Q: The target is a GAF and ANTAR domain-containing protein from Streptomyces, possibly just one domain of it.

Target sequence: MNREVRLTRAFVDLADTLGAYFDPLDLFARLSDHCVGLLAVDAVGVVMADARGELRTMAASADDLGRLDVLQVRRDEGPSVDCFRTGEPVTADDLRTGDRWPEYTAHALEAGYLSVHALPLRLDGTAIGAVALANRRCDALPDGDIAVAQGMSDIVALTLTHWPAESRRPQDLLTSLQAAVSAKATVELAKGLLAEYAGVSLAEALEMLRRHAERERTTLTSIARALAERTLVPDDLLQEATKRS

Starting binder: MDLKKFNEIIRQFAQQAYRQFADSDDKEELKKMYKFASKNDEDSPEEKLEFIMKVIKKKMKKEDKLNSDQKYFAKLLKIMVEVFLELLKEKKK

Co-folded model of the target and the binder:
């Protein structure tokens, strides 16, 4: 398929708010996957600031990059952290030849990443997070690939503000982003509780949550919160999973 | 590089812009934009995208006359046009 057609389809996919329910974690995951699929990068990760301005990991196309993003956030050191703080792109074309991020660099090289490019996730010119593009090669990203990654990131930020249940005013955007950051923590907790209770994998637990949310015409976050707060018990989801076909 | 495919996408952008804004007082400018962008011709894709961008920016200056969906569409199309303009710059090098 022609690259321009693939790009247009990815833009439409990231702009699509016709899904039944607001799911910002899925949107960040799709952003990461589209970047890997369309660009000459090996892995992509997304971090976003919470209401207190502290970065949180949102999505990663590869587990090892996800762990690097956790390290960046925990140690307040790395290209995504610098990108968020400055609102400007941060580039390391060869991680072996610098001293900007000693701990991040050591772990990135250990994972086999030789280069990283961090772009601001931005809304109305203000950085609200960062997108890290990592490679196992030390080649510079072409300007066109940087433009595509920035455009897809901008579309994701725009989609978050226009989701039918949440699109109102700029102040309502902050509320939506706070919900997205809180949702990640809540969904991970609910996945763990359900996986442990049901004796299933985390992936299977996530699918059970998604199916229940779809059936109840509500959000993953609402179901996850209900499990965490005990207003919904795991048996209710297990009864649904075992009873029908 | 595939300039024919750029022209097809540009025509689709112009068509969508026309459909979204055709109920407004500046309908003649929208018709000019759509006609220019839809030409199966020798004009630069860059010039077509710049014309679309000009129309979008003009609509966004009168944002109070746009409904929520039109505002969203204008911002979305602006991002897409900006990306394709940058891709065309890279090709010229």
């Amino acid at each position: 398929m022609n690259r321009e057609v693939r790009l247009t389809r990815a833009f439409v996919d990231l702009a699509d708010t016709l899904g039944a329910y607001f799911d910002p974690l899925d949107l960040f995951a799709r952003l990461s996957d589209h970047c890997v699929g369309l660009l000459a990068v090996d892995a992509v990760g997304v971090v976003m600031a919470d209401a207190r301005g502290e970065l949180r990991t949102m999505a990663a196309s590869a587990d090892d990059l996800g762990r690097l993003d956790v390290l960046q956030v925990r140690r307040d050191e790395g290209p995504s952290v610098d990108c968020f703080r400055t609102g400007e792109p941060v580039t390391a074309d060869d991680l072996r030849t610098g001293d900007r991020w000693p701990e991040y660099t050591a772990h990135a090289l250990e994972a086999g990443y030789l280069s990283v490019h961090a772009l601001p996730l931005r809304l109305d010119g203000t950085a609200i997070g960062a997108v890290a593009l990592a490679n196992r090669r030390c080649d510079a990203l072409p300007d066109g690939d940087i433009a595509v990654a920035q455009g897809m990131s901008d579309i994701v930020a725009l989609t978050l503000t226009h989701w039918p249940a949440e699109s109102r005013r700029p102040q309502d955007l902050l509320t939506s982003l706070q919900a997205a950051v809180s949702a990640k923590a809540t969904v991970e907790l609910a996945k763990g509780l359900l996986a442990e209770y049901a004796g299933v994998s985390l992936a299977e637990a996530l699918e059970m949550l998604r199916r229940h949310a779809e059936r109840e015409r509500t959000t993953l976050t609402s179901i996850a919160r209900a499990l965490a707060e005990r207003t919904l018990v795991p048996d209710d989801l297990l009864q649904e999973a075992t009873k029908r076909s | 590089m595939d300039l024919k495919k750029f022209n097809e996408i540009i025509r689709q952008f112009a068509q969508q812009a026309y459909r979204q804004f055709a109920d407004s007082d500046d309908k003649e400018e929208l018709k000019k934009m759509y006609k220019f962008a839809s030409k199966n011709d020798e004009d630069s894709p860059e010039e077509k995208l710049e014309f679309i961008m000009k129309v979008i920016k003009k609509k966004m200056k009168k944002e109070d006359k746009l409904n929520s969906d039109q505002k969203y569409f204008a911002k979305l199309l602006k991002i897409m046009v900006e990306v394709f303009l940058e891709l065309l710059k890279e090709k010229k090098k």

A: All structures and outcomes here are model predictions, not experimental measurements.

Q: Round 1 puts Q20K and K65L into the binder. What happens?

A: The pair is computed to be favorable and becomes the parent sequence. Neither position, in helix 1 and a loop respectively, touches the target steadily before or after. Binder I9 gains contact with target V5, but the cause of the improvement is unclear.

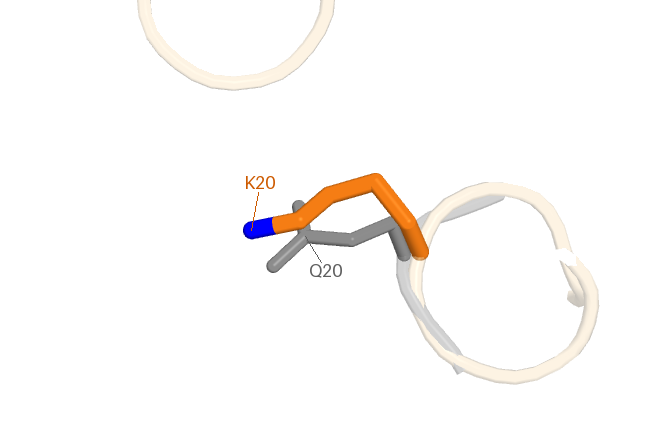
Q20K, with no target residue near enough to draw; close-ups show old side chains in gray, new ones in orange and target residues in blue. These views use one predicted model apiece and draw its polar contacts as dashes; the discussion ignores those that don't recur across predictions.

Q: What about Y72T with V83H, both in helix 4?

A: Binding becomes far less likely, by the model, which cannot place the binder reliably. The parent's Y72 hydrogen-bonds to the backbone of target A15 and touches L158 and H162, while its V83 meets target F11, A147 and V148. Threonine may be too short, or histidine too bulky and polar.

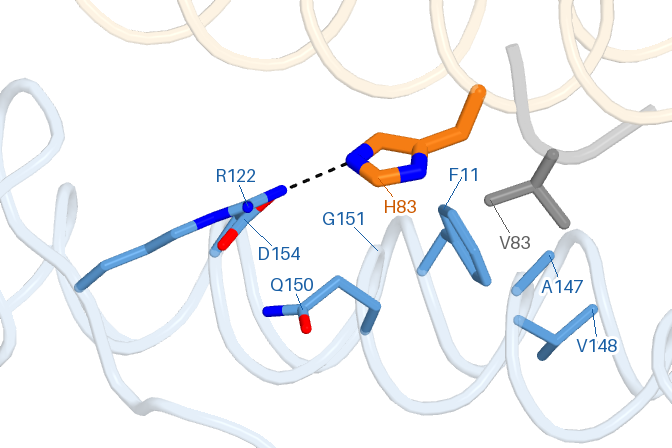
V83H with target F11, A147, V148 and G151.

Q: And F6Y with E90Q?

A: The modelled interaction is about unchanged, so the parent stays. In helix 1, Y6 adds a hydrogen bond to its existing contact with target E4. In helix 4, Q90 merely touches target D143, whereas E90 hydrogen-bonds to the backbone of D143 and G144. Binder K91 gains a salt bridge to E4, so gains and losses may cancel.

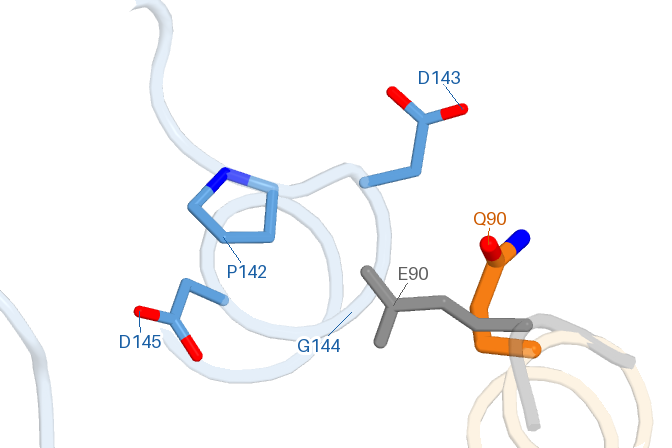
E90Q with target P142, D143, G144 and D145.

Q: Round 4 tries F84K and E86R in helix 4. How does it fare?

A: It is computed to be strongly unfavorable. Binder 84 trades contact with target L7 for a salt bridge to E4 and a hydrogen bond to T8. R86 still touches target A147, but binder I9 loses E4 and E90 loses its bond to D143. The new polar bonds may be poor compensation for an aromatic ring, though neither substitution is isolated.

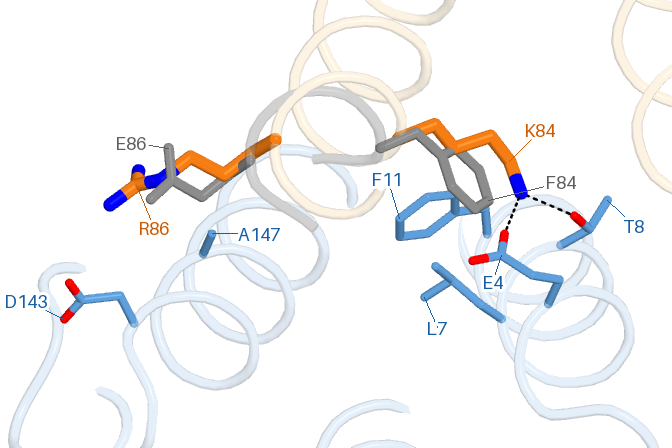
F84K and E86R with target E4, L7, T8, D143 and A147.

Q: What does Y72F do alone?

A: The modelled interaction gets stronger, and this is the new parent sequence. Removing the hydroxyl ends the hydrogen bond to target A15, yet the ring lies against A15, L158 and H162. This largely nonpolar patch seems to value the ring over the bond. Binder E86 also no longer sits close to the like-charged target D143.

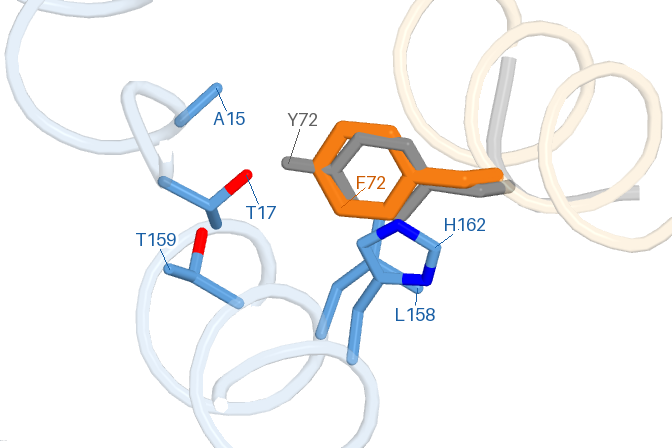
Y72F with target A15, L158 and H162.

Q: Next come K5E and M80V. What is the result?

A: The binder is more likely to bind, by the model, and both are carried forward. Position 5 in helix 1 still touches target N2, and position 80 in helix 4 still touches F11. Compact valine may fit better than flexible methionine, but the unchanged contacts do not reveal which substitution helps.

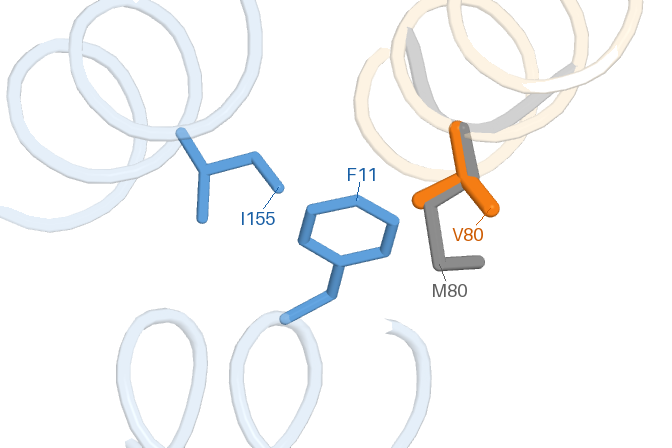
M80V with target F11 and I155.

Q: How about K75R and E86A?

A: They are computed to be neutral and are not kept. Binder 75 touches target L158 as either long, basic residue, while shortening 86 leaves it only grazing A147. Both helix 4 positions appear tolerant.

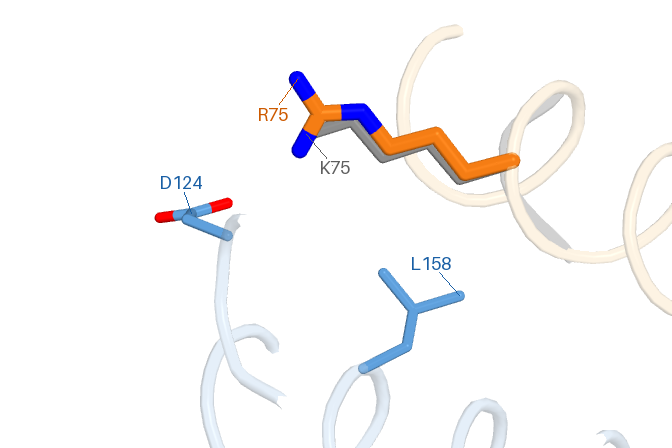
K75R with target D124 and L158.

Q: Round 8 makes Q12E and F21Y in helix 1. What follows?

A: The modelled interaction gets much weaker. Neither position has a steady target contact in the parent. Now E12 forms a salt bridge with target R9, and Y21 brushes T17. Binder F13 reaches target T8 and V12, and binder Q16 also reaches V12, while F6 loses target E4 and I9 loses V5. Helix 1 seems to shift into a poorer arrangement despite its new contacts.

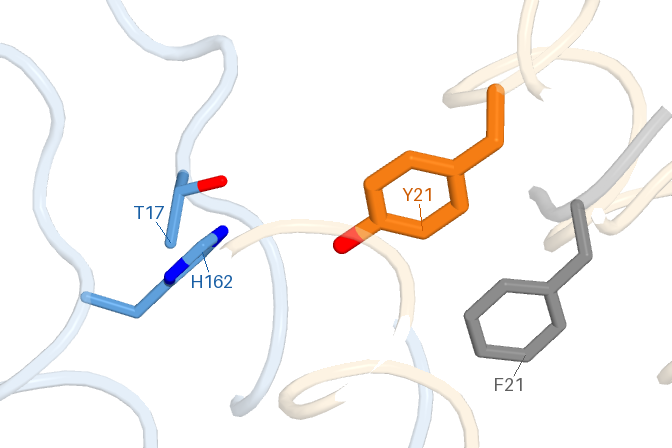
F21Y with target T17 and H162, the old binder overlaid on the new pose.

Q: What comes of F72Y with L76Q?

A: The model makes this variant far less likely to bind. Both helix 4 positions lose target A15: Y72 retains L158 and H162, and Q76 keeps I155 and adds L158. Binder F84 also loses target F11. Tyrosine is a workable residue in earlier parents, which casts suspicion on the glutamine.

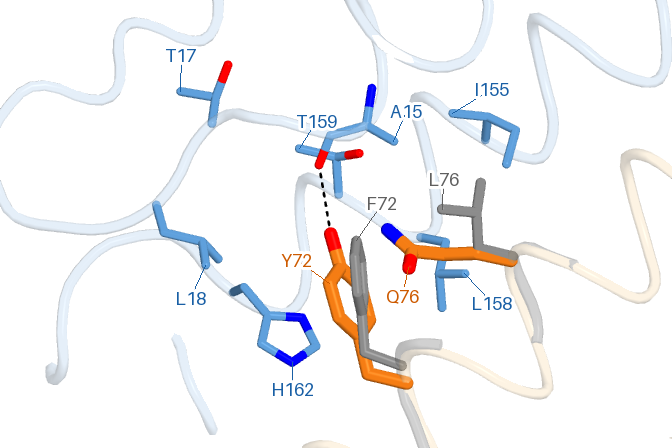
F72Y and L76Q with target A15, I155, L158 and H162.

Q: And V80T with V83R?

A: These are computed to be very unfavorable, with no dependable bound arrangement. Both parent valines touch target F11, and V83 also meets A147 and V148. A hydroxyl or a long charged side chain probably suits this hydrophobic surface poorly.

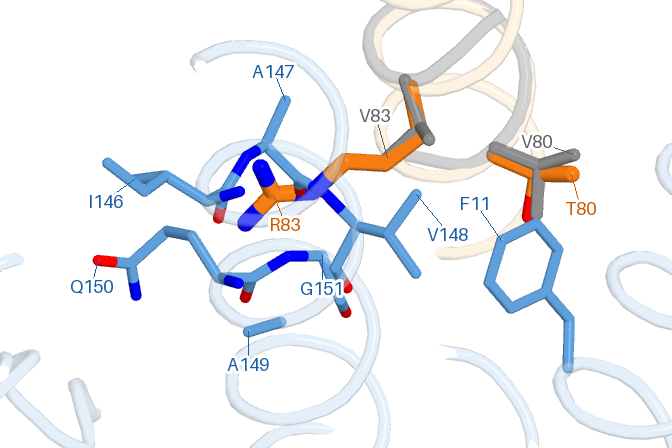
V80T and V83R overlaid on the earlier design's pose, with target F11, A147 and V148.

Q: Round 11 reverses charges with E8R and K91D. What is the effect?

A: Predicted binding hardly changes, and the parent remains. Position 8 in helix 1 has no steady target contact either way. In helix 4, position 91 swaps a salt bridge with target E4 for one with R3, so either charge finds a partner. Binder F72 loses target A15 without evident cost.

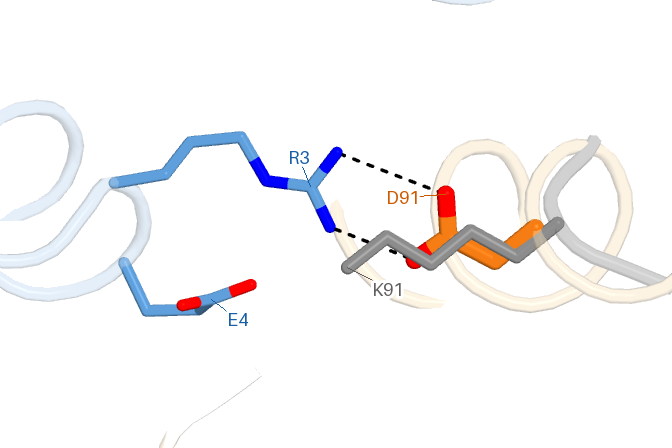
K91D with target R3 and E4.

Q: What about L76E and V83F?

A: The binder is much less likely to bind, by the model, and its placement is uncertain. Glutamate puts a charge where leucine meets target A15 and I155. Phenylalanine, although hydrophobic, may crowd valine's place among target F11, A147 and V148. Either could be responsible.

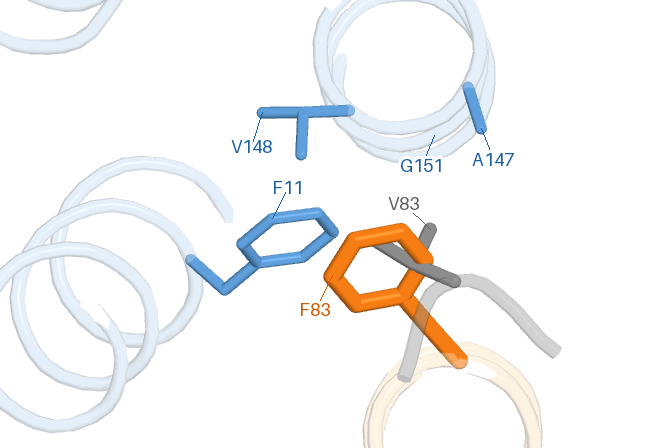
V83F with target F11, A147, V148 and G151.

Q: How do E5D and V80L fare?

A: The modelled interaction weakens sharply. D5 gains a hydrogen bond to target N2 but sits near the negative E4. L80 still touches target F11, while binder I9 loses V5 and F84 loses L7. Repulsion or leucine's shape could be at fault; size alone is doubtful, since earlier parents accommodate methionine at 80.

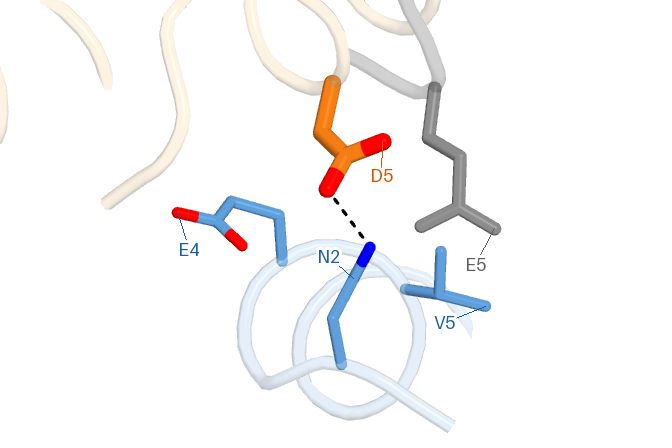
E5D with target N2, E4 and V5.

Q: What happens with F72N and V83I?

A: The pair is computed to be highly unfavorable, and no trustworthy complex emerges. Asparagine removes the ring facing target A15, L158 and H162, while isoleucine adds a carbon beside F11, A147 and V148. Losing the ring might suffice, so isoleucine's own effect is unknown.

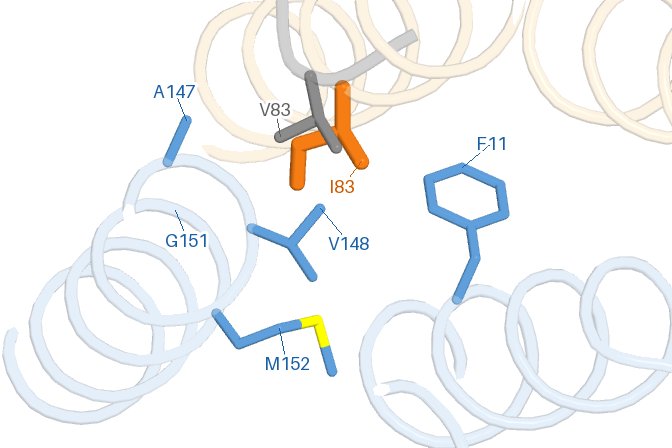
V83I with target F11, A147, V148 and G151.

Q: And L76Q by itself?

A: The modelled interaction gets far weaker. As in round 9, binder 76 keeps target I155 but exchanges A15 for L158, and binder F84 loses F11. F72 also loses A15. This substitution alone can account for that earlier drop, probably because a polar amide disrupts hydrophobic packing.

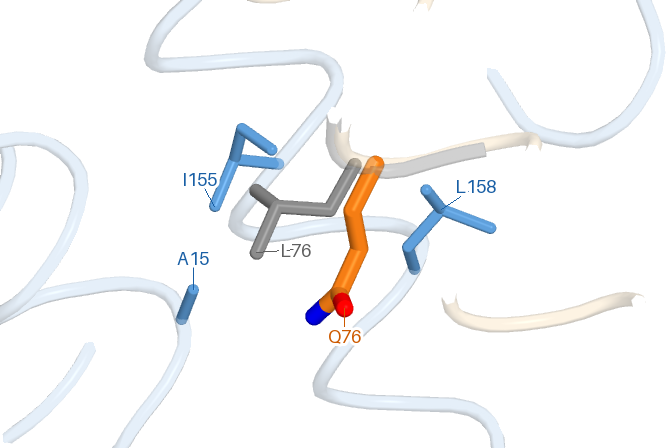
L76Q with target A15, I155 and L158.

Q: What does F6Y do alone?

A: It is computed to be unfavorable. Y6 touches target E4, as F6 does, but lacks the hydrogen bond seen in round 3, and binder F84 loses target L7. The hydroxyl may disturb nearby packing. The neutral round 3 has a different parent and includes E90Q.

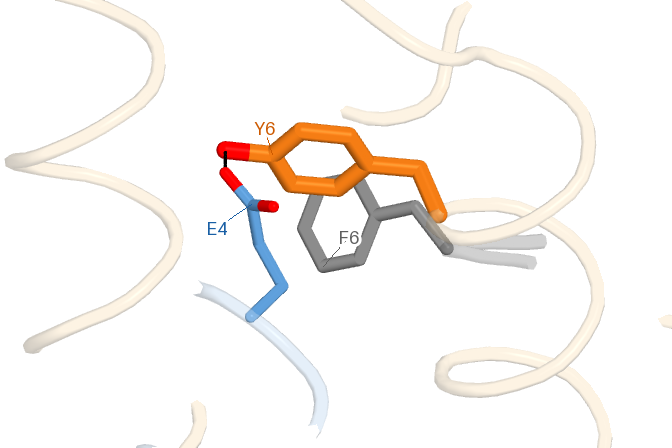
F6Y with target E4.

Q: Which design comes out best?

A: The round 6 design, carrying K5E, Q20K, K65L, Y72F and M80V. By the model, it is far more likely to bind than the starting design, and its interface is predicted with confidence.

Final binder: MDLKEFNEIIRQFAQQAYRKFADSDDKEELKKMYKFASKNDEDSPEEKLEFIMKVIKKKMKKEDLLNSDQKFFAKLLKIVVEVFLELLKEKKK

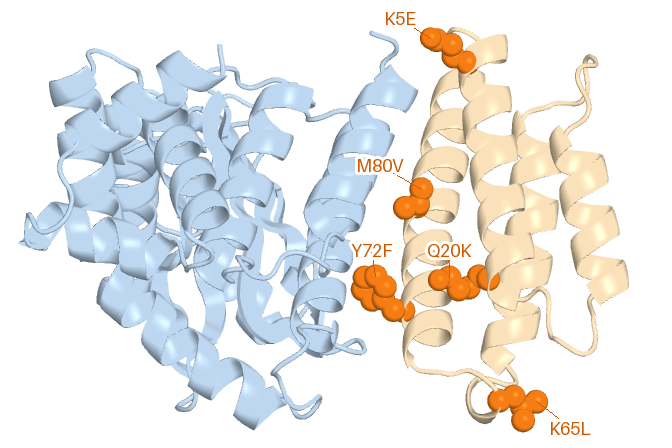
The final complex, with the target pale blue, the binder pale orange and side chains that differ from the start as orange spheres.

Q: What does this target want from a binder?

A: The predictions favor a hydrophobic face on binder helix 4. It has phenylalanine at 72 against target A15, L158 and H162, leucine at 76 against A15 and I155, compact valines at 80 and 83 around F11, and phenylalanine at 84 against E4, L7 and F11. Binder I79 and L87, never varied, extend that face, while E5, F6 and I9 in helix 1 cover target N2, E4 and V5.

At the edge, binder E90 hydrogen-bonds to the backbone of target D143 and G144, and K91 and K93 pair with E4 and D143 respectively. Positions 75, 86 and 91 appear flexible.

The predictions argue against glutamine at 76, tyrosine at 6 and, less directly, other polar or charged residues in the hydrophobic face. Every replacement of V83 fares badly, though always alongside another substitution. New hydrogen bonds and salt bridges do not appear to make up for disturbed nonpolar packing.